Researcher: The surface this binder covers combines strands, short helical stretches and loops, with charged side chains among hydrophobic ones. It belongs to Rpo5, a subunit of archaeal DNA-directed RNA polymerase.

The target sequence is MAKRKRKNIVDVKNHVLIPKHKKLSEKDKKELFEKYNITLKELPKIPLDDPALADIDAKEGDVIKITRESLTTGKSIFYRGVISG

The starting 90-residue minibinder is SIAEEADRQFERKVEVLKELLKKYGIDSEFARMQGEGIIYSWLTAKFYGPNAPGVMSEKQIEETLQGMAKITGAPVEVFREIMREVMAAQ

Here is the predicted structure of the unmutated complex.
């Protein structure tokens, strides 16, 4: 029985489920919090050492905007707060 | 292709999420966005493995549900049920 297929990162450029991660400026973070009446506490966390943050100079307390583009339906956006661990 | 299948499954589950939010009377852009984030995480784990960039742990999924509940004023159990049904959708 096959244990599993090679489904890791086979071809990143063709995989629509690998979204863009971007750190918000402090201004944009405050605007987000005001817009939705939230604080960092309402956001799911992303660990600082997550591979998605490897090229981002993020630190605890930052907010990451995650944008996924669909091949057929446009964009999905959600937000996570950075935690050291 | 794998990419097209992943996109199709994402789109299907997002439509189910929107239908269920409407069914429960939840009109919140924030809740919809965060629910879509959970769907993304499940499908990323399915197609790229559980260690792929940005995949949420069970704790992080629960944090998301708690935030959706806090902002909407709906019980967190409503969001747990919604996401369970979204997960089961074909």
């Amino acid at each position: 029985m096959a244990k599993r297929k090679r489904k890791n990162i086979v071809d990143v450029k063709n995989h629509v489920l690998i979204p863009k991660h971007k750190k918000l400026s402090e201004k944009d973070k405050k605007e987000l919090f005001e817009k939705y009446n939230i604080t960092l506490k309402e956001l799911p966390k992303i660990p600082l050492d997550d591979p998605a943050l490897a090229d981002i100079d993020a630190k605890e307390g930052d907010v990451i905007k995650i944008t996924r583009e669909s091949l057929t339906t446009g964009k999905s956006i959600f937000y996570r707060g950075v935690i050291s661990g | 292709s794998i990419a097209e299948e992943a996109d199709r499954q994402f789109e299907r589950k997002v439509e189910v999420l929107k239908e269920l939010l409407k069914k429960y009377g939840i009109d919140s852009e924030f809740a919809r966005m965060q629910g879509e984030g959970i769907i993304y995480s499940w499908l990323t784990a399915k197609f790229y493995g559980p260690n792929a960039p940005g995949v949420m742990s069970e704790k992080q999924i629960e944090e998301t549900l708690q935030g959706m509940a806090k902002i909407t004023g709906a019980p967190v159990e409503v969001f747990r049920e919604i996401m369970r049904e979204v997960m089961a959708a074909q």

Modeller: Every structure and binding outcome here is a prediction, with no measurement behind it.

Researcher: Take binder substitutions D7N, E11P and G54I. D7 forms a salt bridge with target R68 and contacts S70 and L71, E11 hydrogen-bonds to target S70, T72 and T73, and loop residue G54 bonds through its backbone to target D50 and R80. How does this variant compare with the start?

Modeller: Its predicted affinity falls short. N7 only hydrogen-bonds to target R68, while P11 and I54 trade hydrogen bonds for packing. Proline may also strain helix 1, but no single substitution can be blamed.

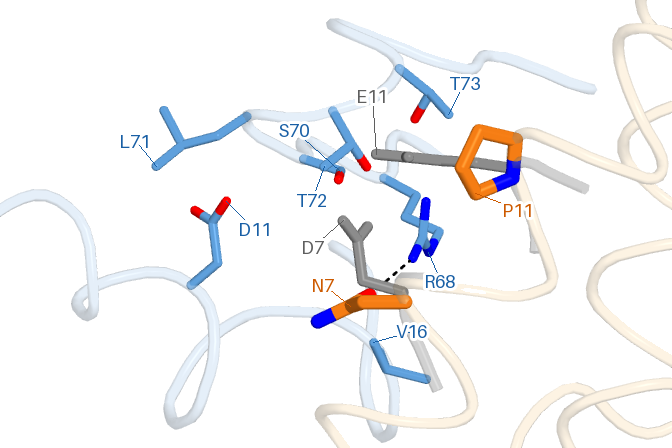
D7N and E11P, with old side chains gray and new ones orange, sit beside target R68, S70, T72 and T73 in blue. Throughout, dashed lines are the polar contacts of just the one model drawn; a bond that most other predictions lack is treated as absent in the text.

Researcher: Binder A6 grazes target R68, and binder F30 rests against target Y36, I38 and L43. Do A6F, E11D, F30L and G54S leave affinity intact?

Modeller: Yes, predicted affinity is about the same, so the start stays. F6 packs against target R68, D11 loses target S70, and L30 loses target L43. S54 keeps the backbone bonds and adds hydrogen bonds to target H21 and R80. Gains and losses may cancel.

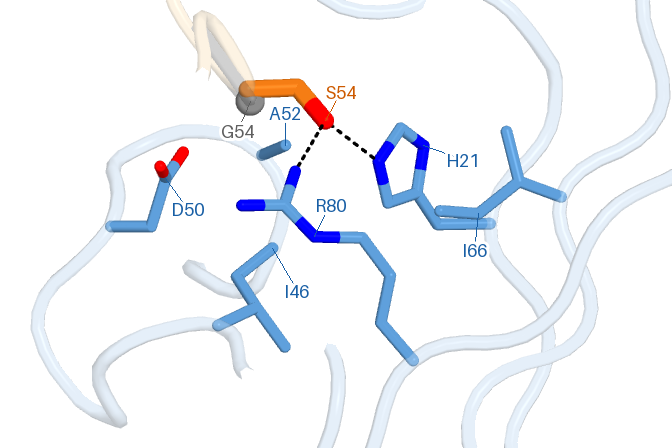
G54S is shown with target H21, D50 and R80.

Researcher: Binder L43, in helix 2, has no lasting target contact. Is L43F affinity-enhancing, affinity-reducing or neutral?

Modeller: Neutral, as modelled, and it is not kept. F43 only brushes target L17, which binder F47 now contacts, probably too little to matter.

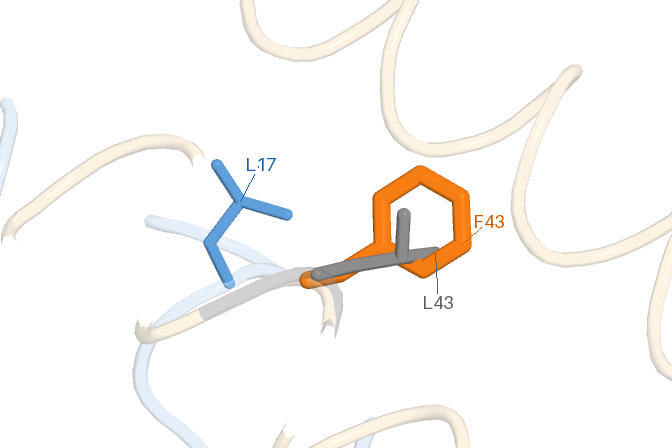
L43F is shown with target L17.

Researcher: Rate I2V, A6G, D7K and Q60F together. Binder I2 has no steady partner, A6 and D7 face target R68, and Q60, in helix 3, contacts target K45 and R80.

Modeller: They hurt predicted binding. K7 keeps only packing against target L71, while F60 meets target K45, P47 and I83. Lysine near arginine may be repelled, and glycine may loosen the helix, though neither effect is isolated.

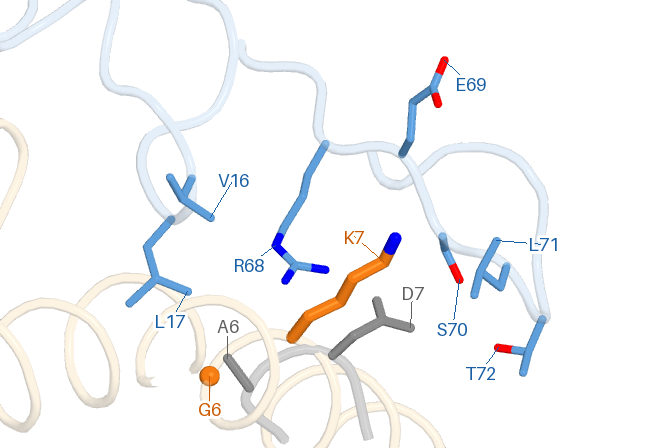
D7K and A6G are shown with target L17, R68, S70 and L71.

Researcher: Binder M33 lies against target Y36, I77 and Y79, Q60 hydrogen-bonds to target R80, and I71 touches target I38 and E42. Describe how the M33E, Q60D, I71M variant binds.

Modeller: More weakly than the start, by prediction. E33 hydrogen-bonds to target Y36 but loses Y79, D60 forms a salt bridge with target R80, and M71 shifts to target Y36. The new polar contacts may not repay the lost hydrophobic packing.

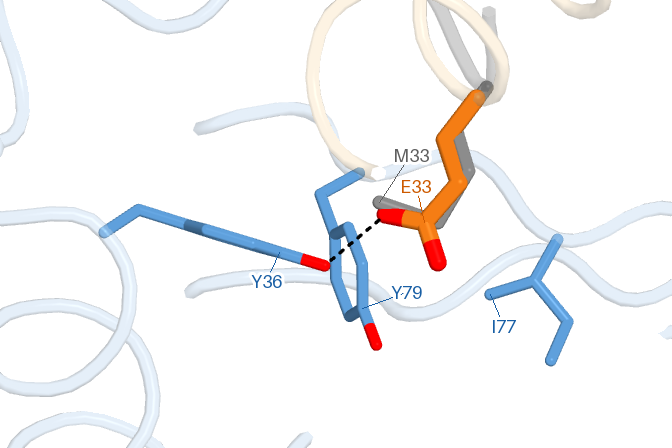
M33E is shown with target Y36, I77 and Y79.

Researcher: Binder Y40, in helix 2, leans on target P19 and R68. How does Y40N compare with the start?

Modeller: It outperforms it in predicted affinity and becomes the best design so far. N40 loses target P19 but still packs against R68 and now hydrogen-bonds to it. A small amide plausibly suits that arginine better than a bulky ring.

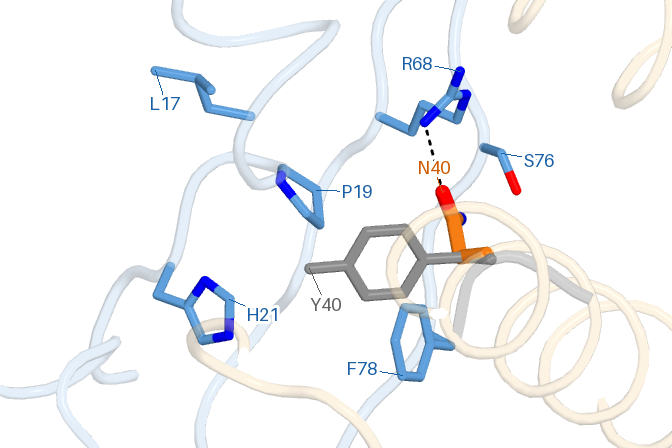
Y40N is shown with target P19, R68 and F78.

Researcher: Binder G37, on the same helix, hardly reaches target F78. Does G37L leave affinity intact?

Modeller: Yes, computed affinity barely moves, and the substitution is set aside. L37 packs against target P44, F78 and R80, but binder Q34, M56 and Q60 lose contacts with target Y79, F78 and R80 respectively, perhaps offsetting the gain.

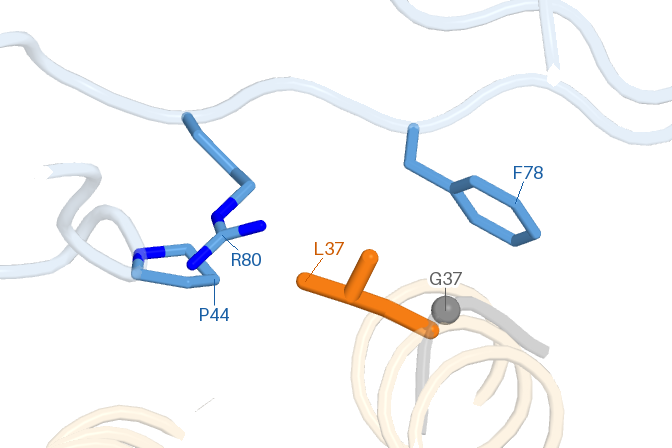
G37L is shown with target P44, F78 and R80.

Researcher: Classify G54K, which replaces the binder glycine bonded to target D50 and R80.

Modeller: Strongly affinity-reducing in the prediction. K54 touches target I18, P19, H21 and A52, but the backbone bonds vanish, and binder P53 loses target I18, P51 and A52. A long side chain probably unseats the loop, whereas the small serine could fit.

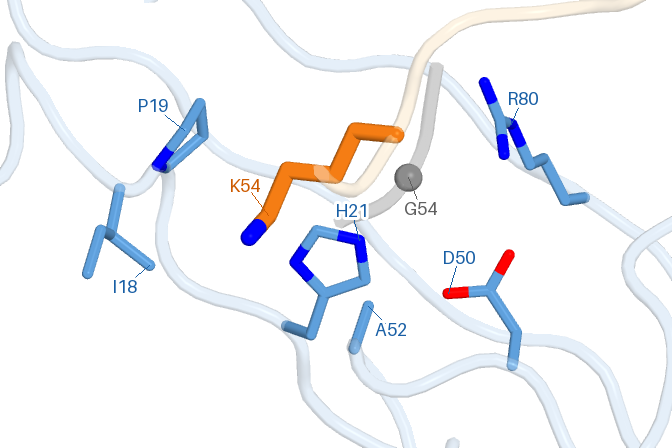
G54K is shown with target I18, H21, D50 and R80.

Researcher: Binder F30 covers target Y36, I38 and L43. Does F30M help, hurt or neither?

Modeller: It is predicted to be neutral and is not adopted. M30 covers the same residues, suggesting that a flexible hydrophobic chain can stand in for the ring.

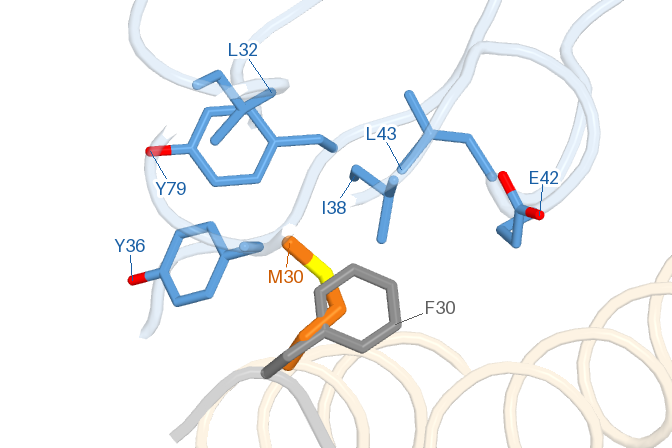
F30M is shown with target Y36, I38 and L43.

Researcher: Binder N40 bonds to target R68 and G54 to target D50 and R80. E63 contacts target P44 and K45, and I71 target I38 and E42. Describe binding with N40W, G54Y, E63W and I71Y.

Modeller: It is expected to be far weaker than for the best design so far. No reliable bound arrangement emerges, so contacts cannot explain it. Four large aromatics may simply crowd the interface.

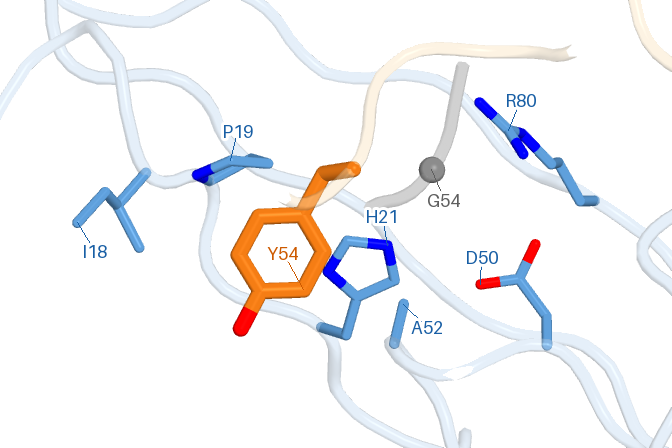
G54Y is shown with target D50, A52 and R80.

Researcher: Binder Q34 touches target F78 and bonds to the backbone of Y79, while binder A6 and G67 skim target R68 and E42 respectively. How does the A6M, Q34M, G67S variant compare?

Modeller: Its predicted affinity closely matches the best design so far, which stays. M6 reaches target L17 and R68, M34 target P44, and S67 target E42. Binder D7's salt bridge and N40's hydrogen bond to target R68 disappear, possibly balancing those gains.

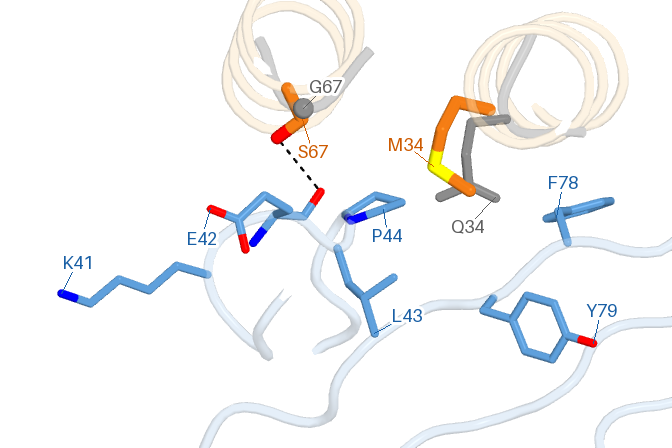
Q34M and G67S are shown with target E42, P44, F78 and Y79.

Researcher: Binder F30 sits on the patch around target Y36, while G37 and G67 scarcely meet target F78 and E42. Do F30M, G37L and G67S together leave affinity unchanged?

Modeller: No, predicted affinity increases, and all three join Y40N in the best design so far. M30 packs against target Y36 and L43, L37 against target P44, F78 and R80, and S67 against target E42. Each appeared in a neutral variant, so they may cooperate, perhaps by filling gaps and steadying helices that contained glycine.

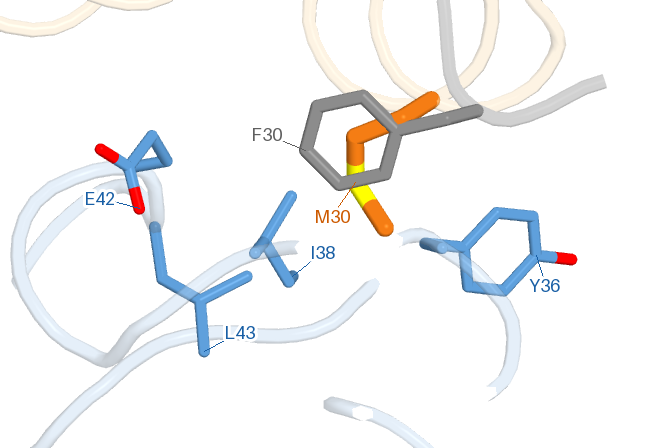
F30M is shown with target Y36, I38, E42 and L43.

Researcher: Binder E11 now hydrogen-bonds only to target S70. Classify E11D.

Modeller: Neutral by prediction, so E11 stays. D11 bonds to target S70, T72 and T73. The extra bonds bring no clear gain, perhaps because water serves these hydroxyls equally well.

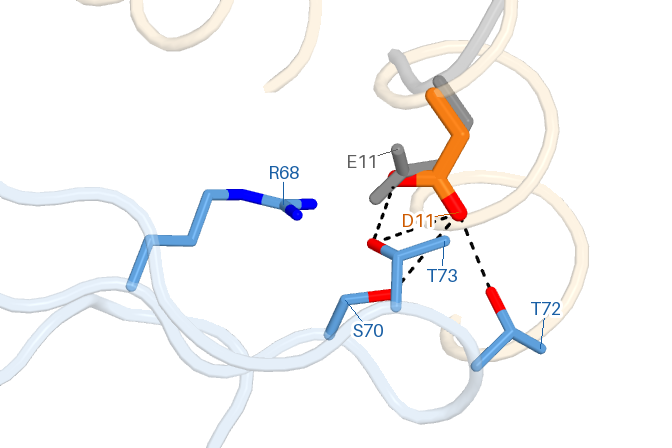
E11D is shown with target S70, T72 and T73.

Researcher: Binder Q60 now only brushes target K45, I46, P47 and R80. Rate Q60F.

Modeller: Neutral for modelled binding, and not kept. F60 packs against target K45, P47 and I83 without evident benefit. That suggests it did not drive the earlier loss alongside D7K, although the surrounding design differs.

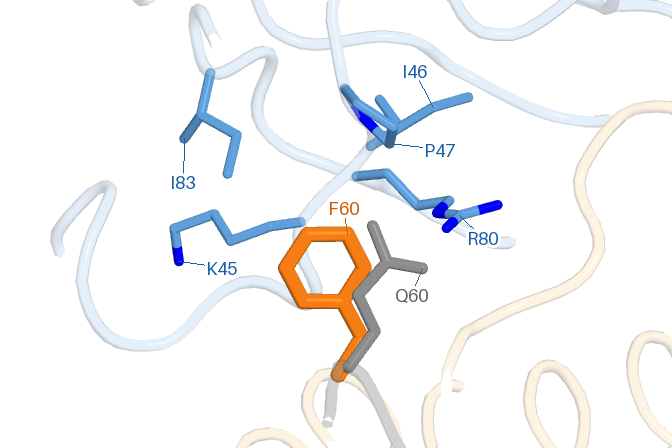
Q60F is shown with target K45, P47 and I83.

Researcher: Binder D7 and K70 form salt bridges with target R68 and E42 respectively. M33 touches target Y36 and Y79, and P53 target I18, P51 and A52. Describe binding with D7E, M33S, P53I and K70L.

Modeller: It is predicted to be much weaker. E7 keeps the salt bridge but loses its hydrogen bonds, S33 exchanges tyrosine packing for a bond to the backbone of target I77, and L70 cannot pair charges. I53 keeps its partners, yet binder G54 loses target D50. Several losses probably add up.

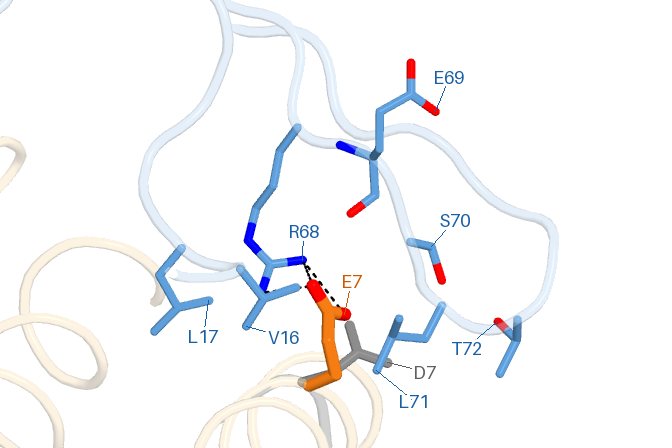
D7E is shown with target R68, S70 and L71.

Researcher: Binder A3 grazes target H15, V16 and L71, and Y48 hydrogen-bonds to target H15 and rests on it and L17. Binder K22 and S28 have no steady contacts. How does the A3V, K22R, S28N, Y48L variant compare?

Modeller: It outperforms the best design so far in predicted affinity, and all four are kept. V3 packs against target V16, L17 and L71, and L48 against target H15, L17 and I18. R22 and N28 still lack steady contacts, so better hydrophobic coverage is the likely reason, though nothing isolates it.

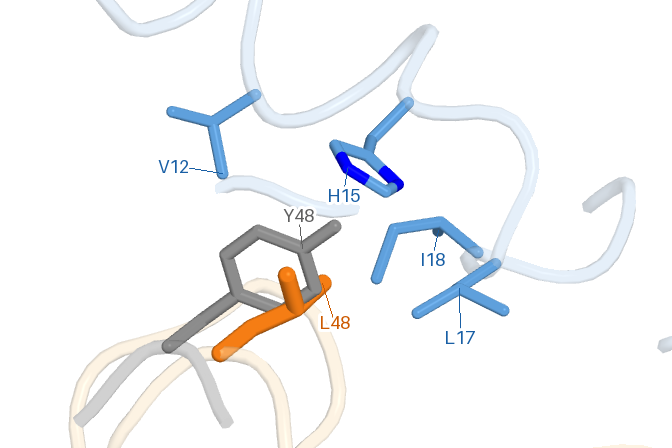
Y48L is shown with target V12, H15, L17 and I18.

Researcher: Which design is best overall?

Modeller: That one, carrying A3V, K22R, S28N, F30M, G37L, Y40N, Y48L and G67S. It is predicted to bind far better than the start, with a confidently modelled interface.

Its sequence is SIVEEADRQFERKVEVLKELLRKYGIDNEMARMQGELIINSWLTAKFLGPNAPGVMSEKQIEETLQSMAKITGAPVEVFREIMREVMAAQ

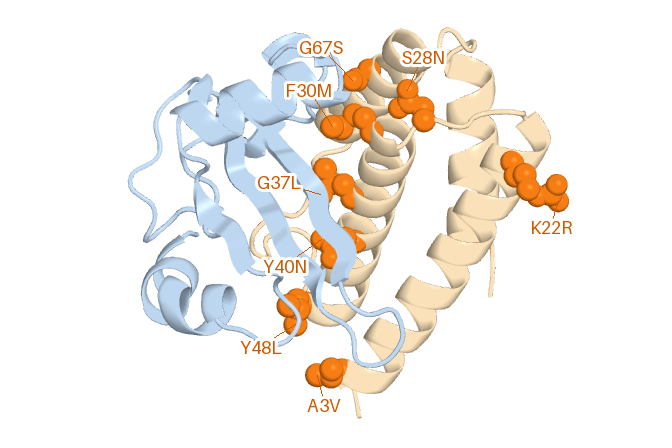
The final complex shows the target in pale blue and the binder in pale orange, with substituted side chains as orange spheres.

Researcher: What does this target want from a binder?

Modeller: The predictions favor polar partners for target R68: aspartate at binder position 7 and asparagine at 40, the only substitution that helps alone. They favor glycine at binder 54, or tolerate serine, preserving backbone bonds to target D50 and R80.

Elsewhere they favor moderately sized hydrophobic side chains, on evidence from combined substitutions: binder V3 and L48 around target L17, M30 and M33 against target Y36, and L37 over target P44 and F78. Binder S67 and K70 supply a hydrogen bond and a salt bridge to target E42.

The clearest thing to avoid is bulk at binder 54. Less certainly, the predictions disfavor positive charge at 7, proline at 11 and polar replacements at 33. Added contacts alone do not assure better predicted binding, especially when they displace existing ones.